Tuning a nanobody against acidic phospholipase A2 5 from Naja sagittifera

The starting design is a 122-residue nanobody that sets all three CDR loops against helices and loops of its target, acidic phospholipase A2 5 from Naja sagittifera. Every structure and binding change here is a computational prediction, not an observation.

Target: NTYQFRNMIQCTVPSRSWWDFADYGCYCGCGSGTPVDDLDRCCQVHCNCYRQAGEISGCRPKFKTYTYECSGGTLTCKGDNNACAASSCDCDRLAAICFAGAPYNDNNYNIDLKARCN

Starting nanobody: DVQLVESGGGLVQPGGSLRLSCAASGFTIDRYVMGWFRQAPGKEREFIGAINVRYGITFYAVSVKGRFTISRDNSKNTLYLQMNSLRPEDTAVYYCAAVRRPYNPYGGWDYWGQGTLVTVSS

Folding the sequences together gives this model.
């Protein structure tokens, strides 16, 4: 679920608040247009991952509680997740890892979506 | 001239409900993270919760989760705090605040209101 994702981000990017990733570029908040940078592309992939996971009957990735572990910098989805939970967890895990490897550009936080994301 | 003006405070009995308003002027709230804080006498200011106005993304302190709800009305440039199941320990002066990009819930807020008193007492 969303609280678990925020904790994953705090685990993989401890130097930043999860708020930094909530309103970034065109896709961190899920929208449209051309991603503005590598971090925004991480978010685009995450948004698409959620859409695909949502095709599982009754699966709502934002709200699905899964089991995971973050230990020693390693983020792992556990094996006792059902199909919806496993997909939701993997979407969040890959995004949190992607965020850790992408440069953060302060100028891309809270951008003008109408002007820049069409 | 940025201003945040809280209203709706008052006396309420335990178990009751109250809705606070925060009217913003001098800026539009739509690009901001808006927050609520409270301060009881002799205590440090406590973060209650926040909303990213653009996306409606909320976050609540554990002490109020499930009882308090943050919302906004962009056409009125106003932030709201719905408080349900009120307890005597909720007695405090309630403040709204605004920031473009929160660093953390306790610091880095750009604008503050003057507060509105909520008293929960039988």
């Amino acid at each position: 679920n969303t609280y678990q994702f925020r904790n994953m981000i705090q685990c993989t990017v401890p130097s930043r608040s999860w708020w930094d990733f909530a309103d970034y570029g065109c896709y961190c908040g899920c929208g449209s247009g051309t991603p503005v940078d590598d971090l925004d592309r991480c978010c685009q992939v995450h948004c698409n991952c959620y859409r695909q996971a949502g095709e599982i009957s009754g699966c709502r990735p934002k709200f699905k509680t899964y089991t995971y572990e973050c230990s020693g910098g390693t983020l792992t989805c556990k094996g006792d997740n059902n199909a919806c939970a496993a997909s939701s967890c993997d979407c969040d895990r890959l995004a949190a890892i992607c965020f850790a490897g992408a440069p953060y550009n302060d100028n891309n936080y809270n951008i003008d979506l109408k002007a820049r994301c069409n | 001239d940025v201003q945040l003006v809280e209203s709706g405070g008052g006396l309420v009995q335990p178990g009751g409900s109250l809705r606070l308003s925060c009217a913003a002027s001098g800026f539009t709230i739509d690009r901001y993270v808006m927050g609520w804080f409270r301060q009881a006498p002799g205590k440090e200011r406590e973060f209650i919760g926040a909303i990213n106005v653009r996306y409606g993304i909320t976050f609540y302190a554990v002490s109020v989760k499930g009882r308090f709800t943050i919302s906004r009305d962009n056409s009125k440039n106003t932030l709201y705090l719905q408080m349900n199941s009120l307890r005597p320990e909720d007695t405090a002066v309630y403040y709204c605040a605004a920031v473009r990009r929160p660093y953390n819930p306790y610091g880095g807020w750009d604008y503050w209101g003057q507060g509105t008193l909520v008293t929960v007492s039988s």

Numbering is sequential along each chain. The binder's Val33, Ala50 and Pro102 surround target Trp19, while Asn52, Arg54 and Tyr55 in CDR2 meet target Asp23. Binder Arg31 and Arg100 hydrogen-bond to target Asn110, and binder Arg101 forms salt bridges with target Asp20 and Asp106. Each mutant is made from, and compared with, the incumbent, meaning the best nanobody so far.

1. Tyr55→Arg + Thr58→Tyr + Pro102→Lys is predicted to bind far worse. The original residues touch three target patches: Asp23 and Gly29, Arg6, and Trp19. The mutant cannot be placed reliably, so no single replacement can be blamed.

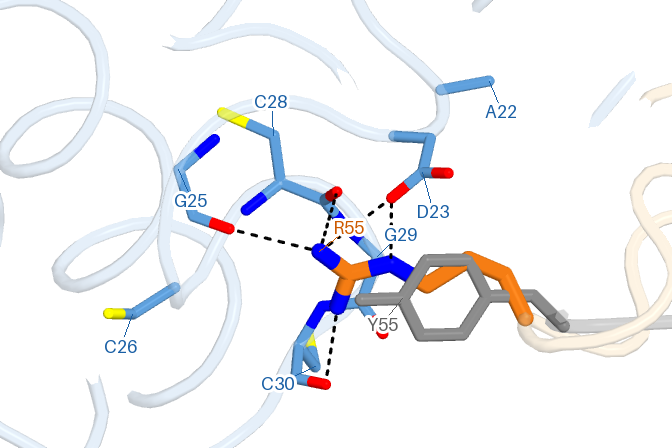
Tyr55→Arg near target Asp23 and Gly29, with the old side chain gray, the new one orange and target residues blue. In every panel, a dashed line is a polar contact in that particular model; a bond that most other predictions lack is treated as absent in the text.

2. Arg31→Trp + Arg100→Tyr + Arg101→Leu is computed to be strongly unfavorable. It removes the arginines that engage target Asn110, Asp20 and Asp106. Losing so much positive charge against an acidic surface is a plausible cause, though the new pose is too uncertain to interpret.

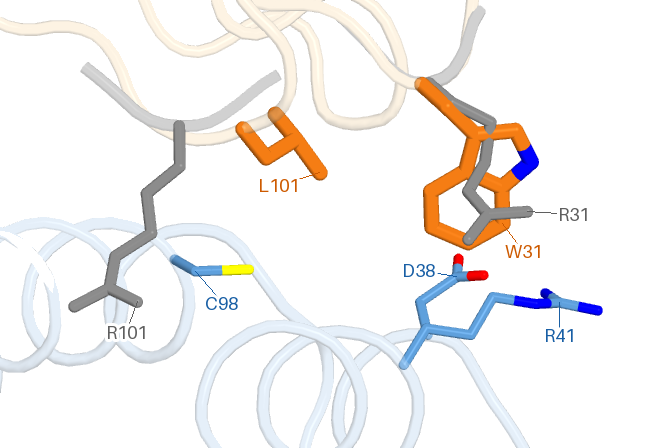
Arg101→Leu + Arg31→Trp, with the old binder overlaid on the new pose and target Asp38, Arg41 and Cys98 drawn.

3. Asn52→Val + Tyr103→Ser + Gly108→Arg leaves predicted binding about the same, and the starting design stays. Val52 trades a hydrogen bond to target Asp23 for nonpolar contact with Trp19. In CDR3, the Ser103 backbone bonds to target Ser17, while Arg108 finds no lasting partner. Gains and losses may simply cancel.

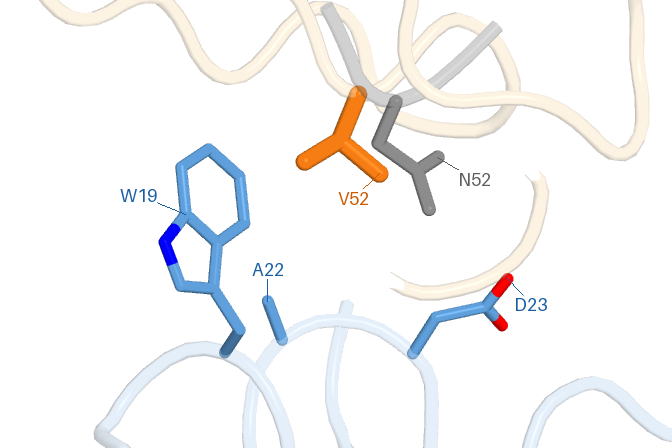
Asn52→Val beside target Trp19, Ala22 and Asp23.

4. Asn52→Ile + Arg54→Gln + Tyr55→Arg is predicted to bind better and becomes the incumbent. The salt bridge to target Asp23 passes from position 54 to Arg55, which also hydrogen-bonds to the target backbone at Gly25 and Cys28. Arginine can donate several hydrogen bonds at once, which probably suits this loop better than tyrosine packing does. Gln54 bonds to the backbone of target Ile111 and Leu113, and Ile52 rests against target Trp19, Ala22 and Asp23. Mutant 1 also carries Arg55, so the accompanying replacements matter.

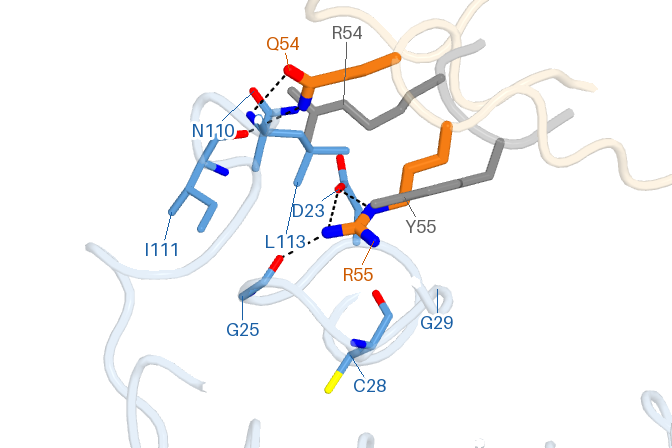
Tyr55→Arg + Arg54→Gln among target Asp23, Gly25, Cys28, Ile111 and Leu113.

5. Ile52→Val + Tyr103→Lys is computed to be slightly favorable, and both are kept. The smaller valine gives up target Ala22 but still touches Trp19 and Asp23. Where Tyr103 only grazes target Ser17, Lys103 bonds to it through its backbone. Binder Arg55 adds a bond to the target's Cys26 backbone, and binder Gln54 exchanges its bond to target Leu113 for one to Asp23.

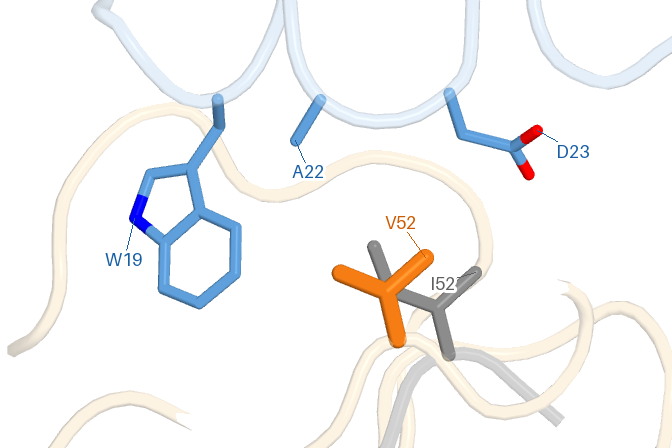
Ile52→Val beside target Trp19, Ala22 and Asp23.

6. Pro102→Leu + Lys103→Ser + Pro105→Asp is computed to be neutral and is not kept. Leu102 stays on target Trp19, and hydrogen bonding to target Ser17 shifts from binder position 103 to its two neighbors. Asp105 makes no stable contact. Binder Val33 loses Trp19 and contacts with target Tyr3 drop away, perhaps offsetting the gains.

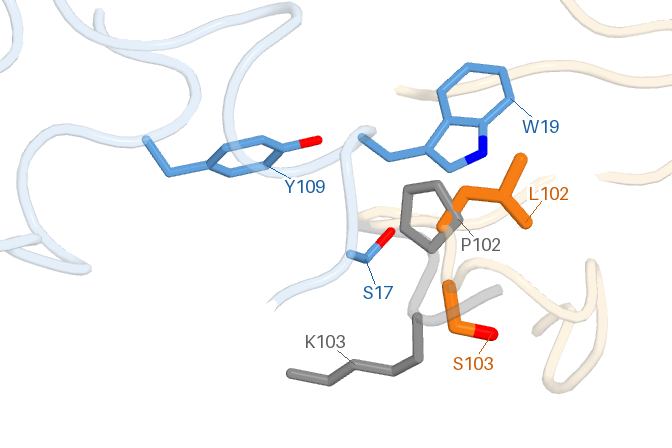
Pro102→Leu + Lys103→Ser near target Ser17, Trp19 and Tyr109.

7. With Arg100→Gly + Asn104→Glu + Pro105→Ile, predicted binding hardly moves and the incumbent stands. Glycine cannot replace Arg100's hydrogen bond to target Asn110, suggesting that this bond is dispensable. Binder positions 104 and 105 at most brush the target, before or after.

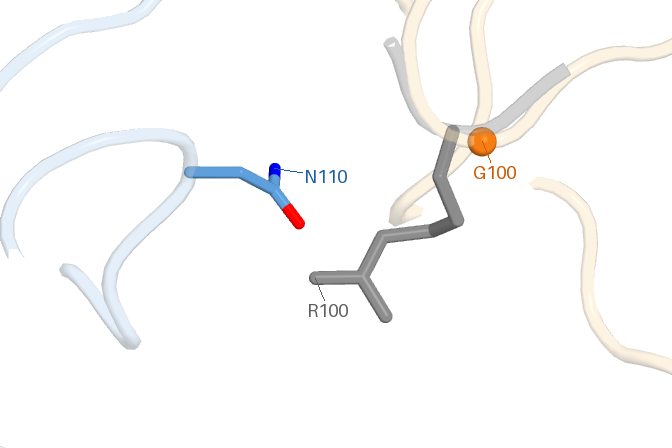
Arg100→Gly next to target Asn110.

8. Val33→Ile + Asn104→Pro is predicted to bind about as well as the incumbent, which stays. Ile33 in CDR1 meets target Trp19 as valine does, and Pro104 remains peripheral. Binder Arg55 gains a bond to the target's Cys30 backbone, but binder Val52 slips off Trp19.

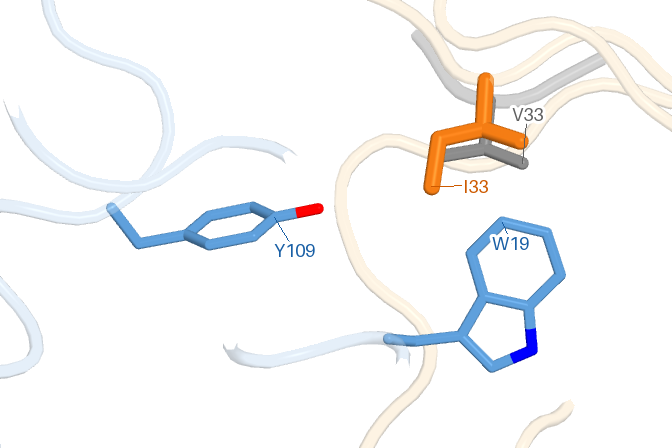
Val33→Ile beside target Trp19 and Tyr109.

9. Gln54→Arg + Arg55→Tyr + Lys103→Tyr is predicted to bind much worse. Arg54 restores its salt bridge to target Asp23, but Tyr55 makes none of arginine's bonds to the backbone of target Gly25, Cys26 and Cys28. Tyr103 also loses the bond to target Ser17. A salt bridge alone apparently cannot make up for these hydrogen bonds.

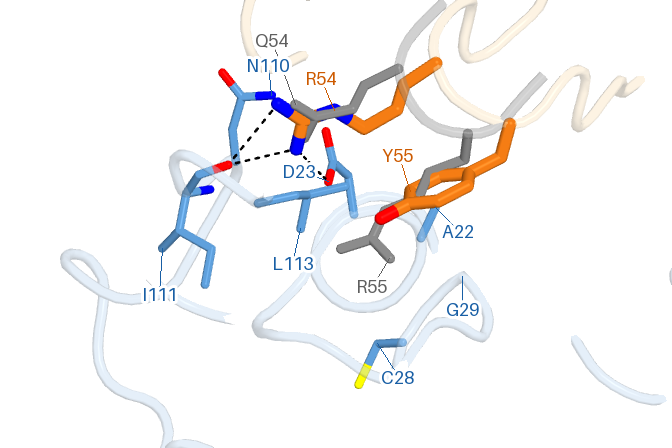
Arg55→Tyr + Gln54→Arg near target Asp23, Cys28, Gly29 and Ile111.

10. Val52→Ile + Pro102→Leu makes no clear difference to computed binding and is set aside. Ile52 reaches target Ala22 again, Leu102 lies against target Trp19, and binder Lys103 gains a salt bridge to target Asp20. Against that, binder Val33 loses Trp19, and hydrogen bonds to target Cys26 and Asn110 disappear.

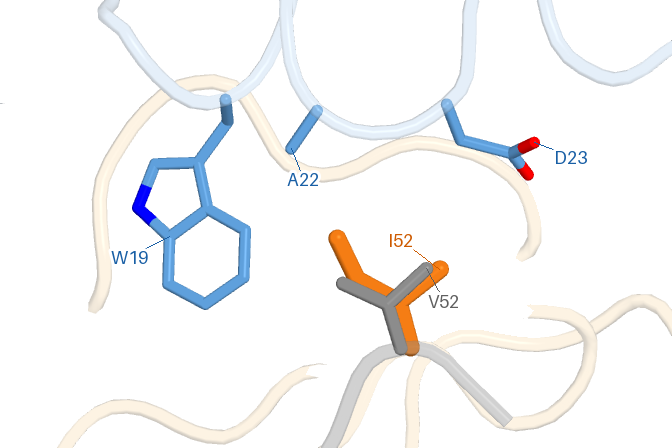
Val52→Ile beside target Trp19, Ala22 and Asp23.

11. Arg55→Phe + Phe59→Ala is computed to be unfavorable. Phe55 lies along target Cys28, Gly29 and Cys30, but its ring supplies neither the salt bridge nor the hydrogen bonds. Ala59 still touches target Trp18 and Trp19, with much less surface to offer. Either replacement could account for the loss.

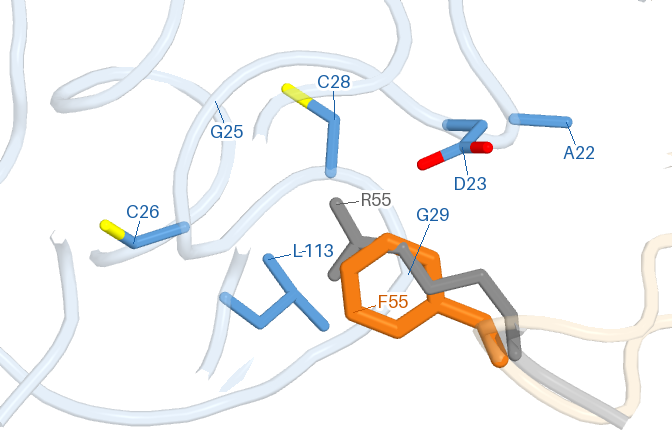
Arg55→Phe near target Asp23, Gly25, Cys26, Cys28 and Gly29.

12. Val33→Ile + Pro102→Leu + Gly107→Ser is predicted to bind better and takes over as incumbent. Ile33 and Leu102 both keep contact with target Trp19, binder Lys103 gains a salt bridge to target Asp20, and Ser107 has no persistent contact. The two larger aliphatic side chains may enclose the indole ring more snugly together, since each appears without the other in neutral mutants (6, 8 and 10). An effect of Ser107 on loop shape cannot be excluded.

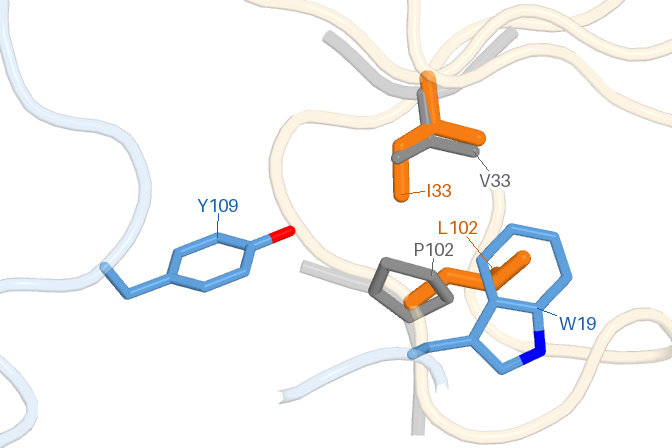
Pro102→Leu + Val33→Ile beside target Trp19 and Tyr109.

13. Gln54→Arg + Lys103→Thr comes out level in predicted binding, so neither is kept. Arg54 turns a hydrogen bond with target Asp23 into a salt bridge. Thr103 retains the backbone bond to target Ser17, shedding both the attraction to target Asp20 and a likely repulsion from target Arg16. The charge effects may roughly balance.

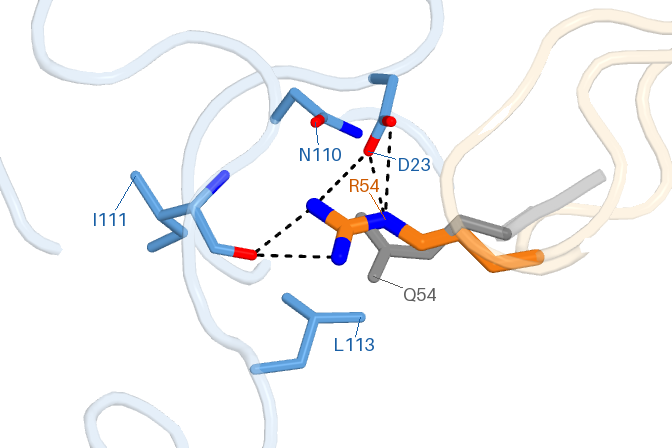
Gln54→Arg among target Asp23, Asn110, Ile111 and Leu113.

14. Ile33→Val + Gln54→Arg + Leu102→Pro is computed to be highly unfavorable. Val33 now only skims target Trp19, although Pro102 still touches it. Arg54 makes the same contacts as in the neutral mutant 13, which points to poorer packing around the tryptophan as the likelier cause.

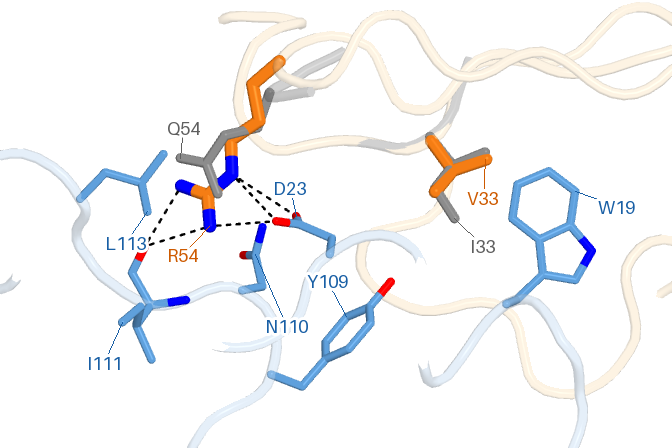
Gln54→Arg + Ile33→Val with target Trp19, Asp23, Tyr109 and Leu113.

15. Val52→His + Arg55→Leu + Lys103→Phe is predicted to bind far worse. It removes the side chains that pair with target Asp23 and Asp20, and puts a bulkier, polar ring at a position that meets target Trp19. No trustworthy pose emerges, so these explanations remain tentative.

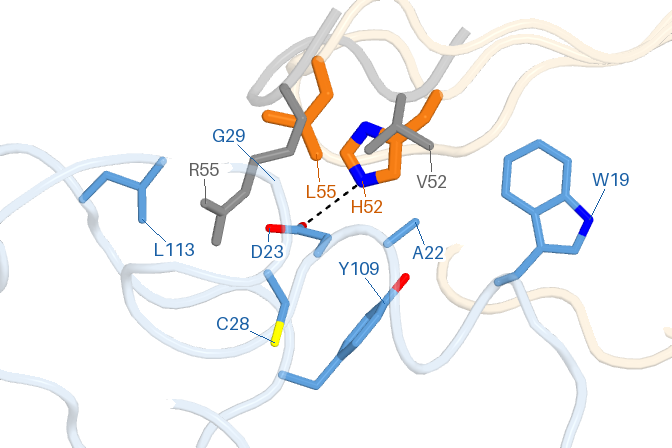
Arg55→Leu + Val52→His with target Trp19, Asp23, Cys28 and Gly29.

The best design is mutant 12, which is predicted to bind far better than the start. It carries Val33→Ile + Asn52→Val + Arg54→Gln + Tyr55→Arg + Pro102→Leu + Tyr103→Lys + Gly107→Ser.

Final nanobody: DVQLVESGGGLVQPGGSLRLSCAASGFTIDRYIMGWFRQAPGKEREFIGAIVVQRGITFYAVSVKGRFTISRDNSKNTLYLQMNSLRPEDTAVYYCAAVRRLKNPYSGWDYWGQGTLVTVSS

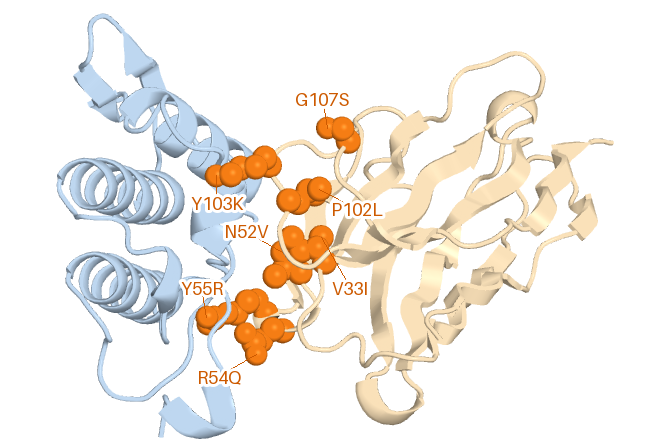
The final complex, with the target pale blue, the binder pale orange and side chains that differ from the start as orange spheres.

Against this target, the predictions favor aliphatic packing around its Trp19: binder Ile33 and Leu102 together, with valine or isoleucine at 52 and Phe59 alongside. They also favor arginine at binder position 55, reaching both target Asp23 and the loop backbone from Gly25 to Cys28. With Arg55 in place, binder position 54 appears to accept glutamine or arginine.

The favored design keeps binder Arg31 on target Asn110 and binder Arg101 on target Asp20 and Asp106, though neither is tested alone. Binder position 103 meets target Ser17 through its backbone and seems tolerant, as do binder positions 100, 104 and 105. The changes to avoid, each seen only in combination, are aromatic or aliphatic residues at 55, shrinking 33 and 102 together, and stripping several positive charges from the interface at once.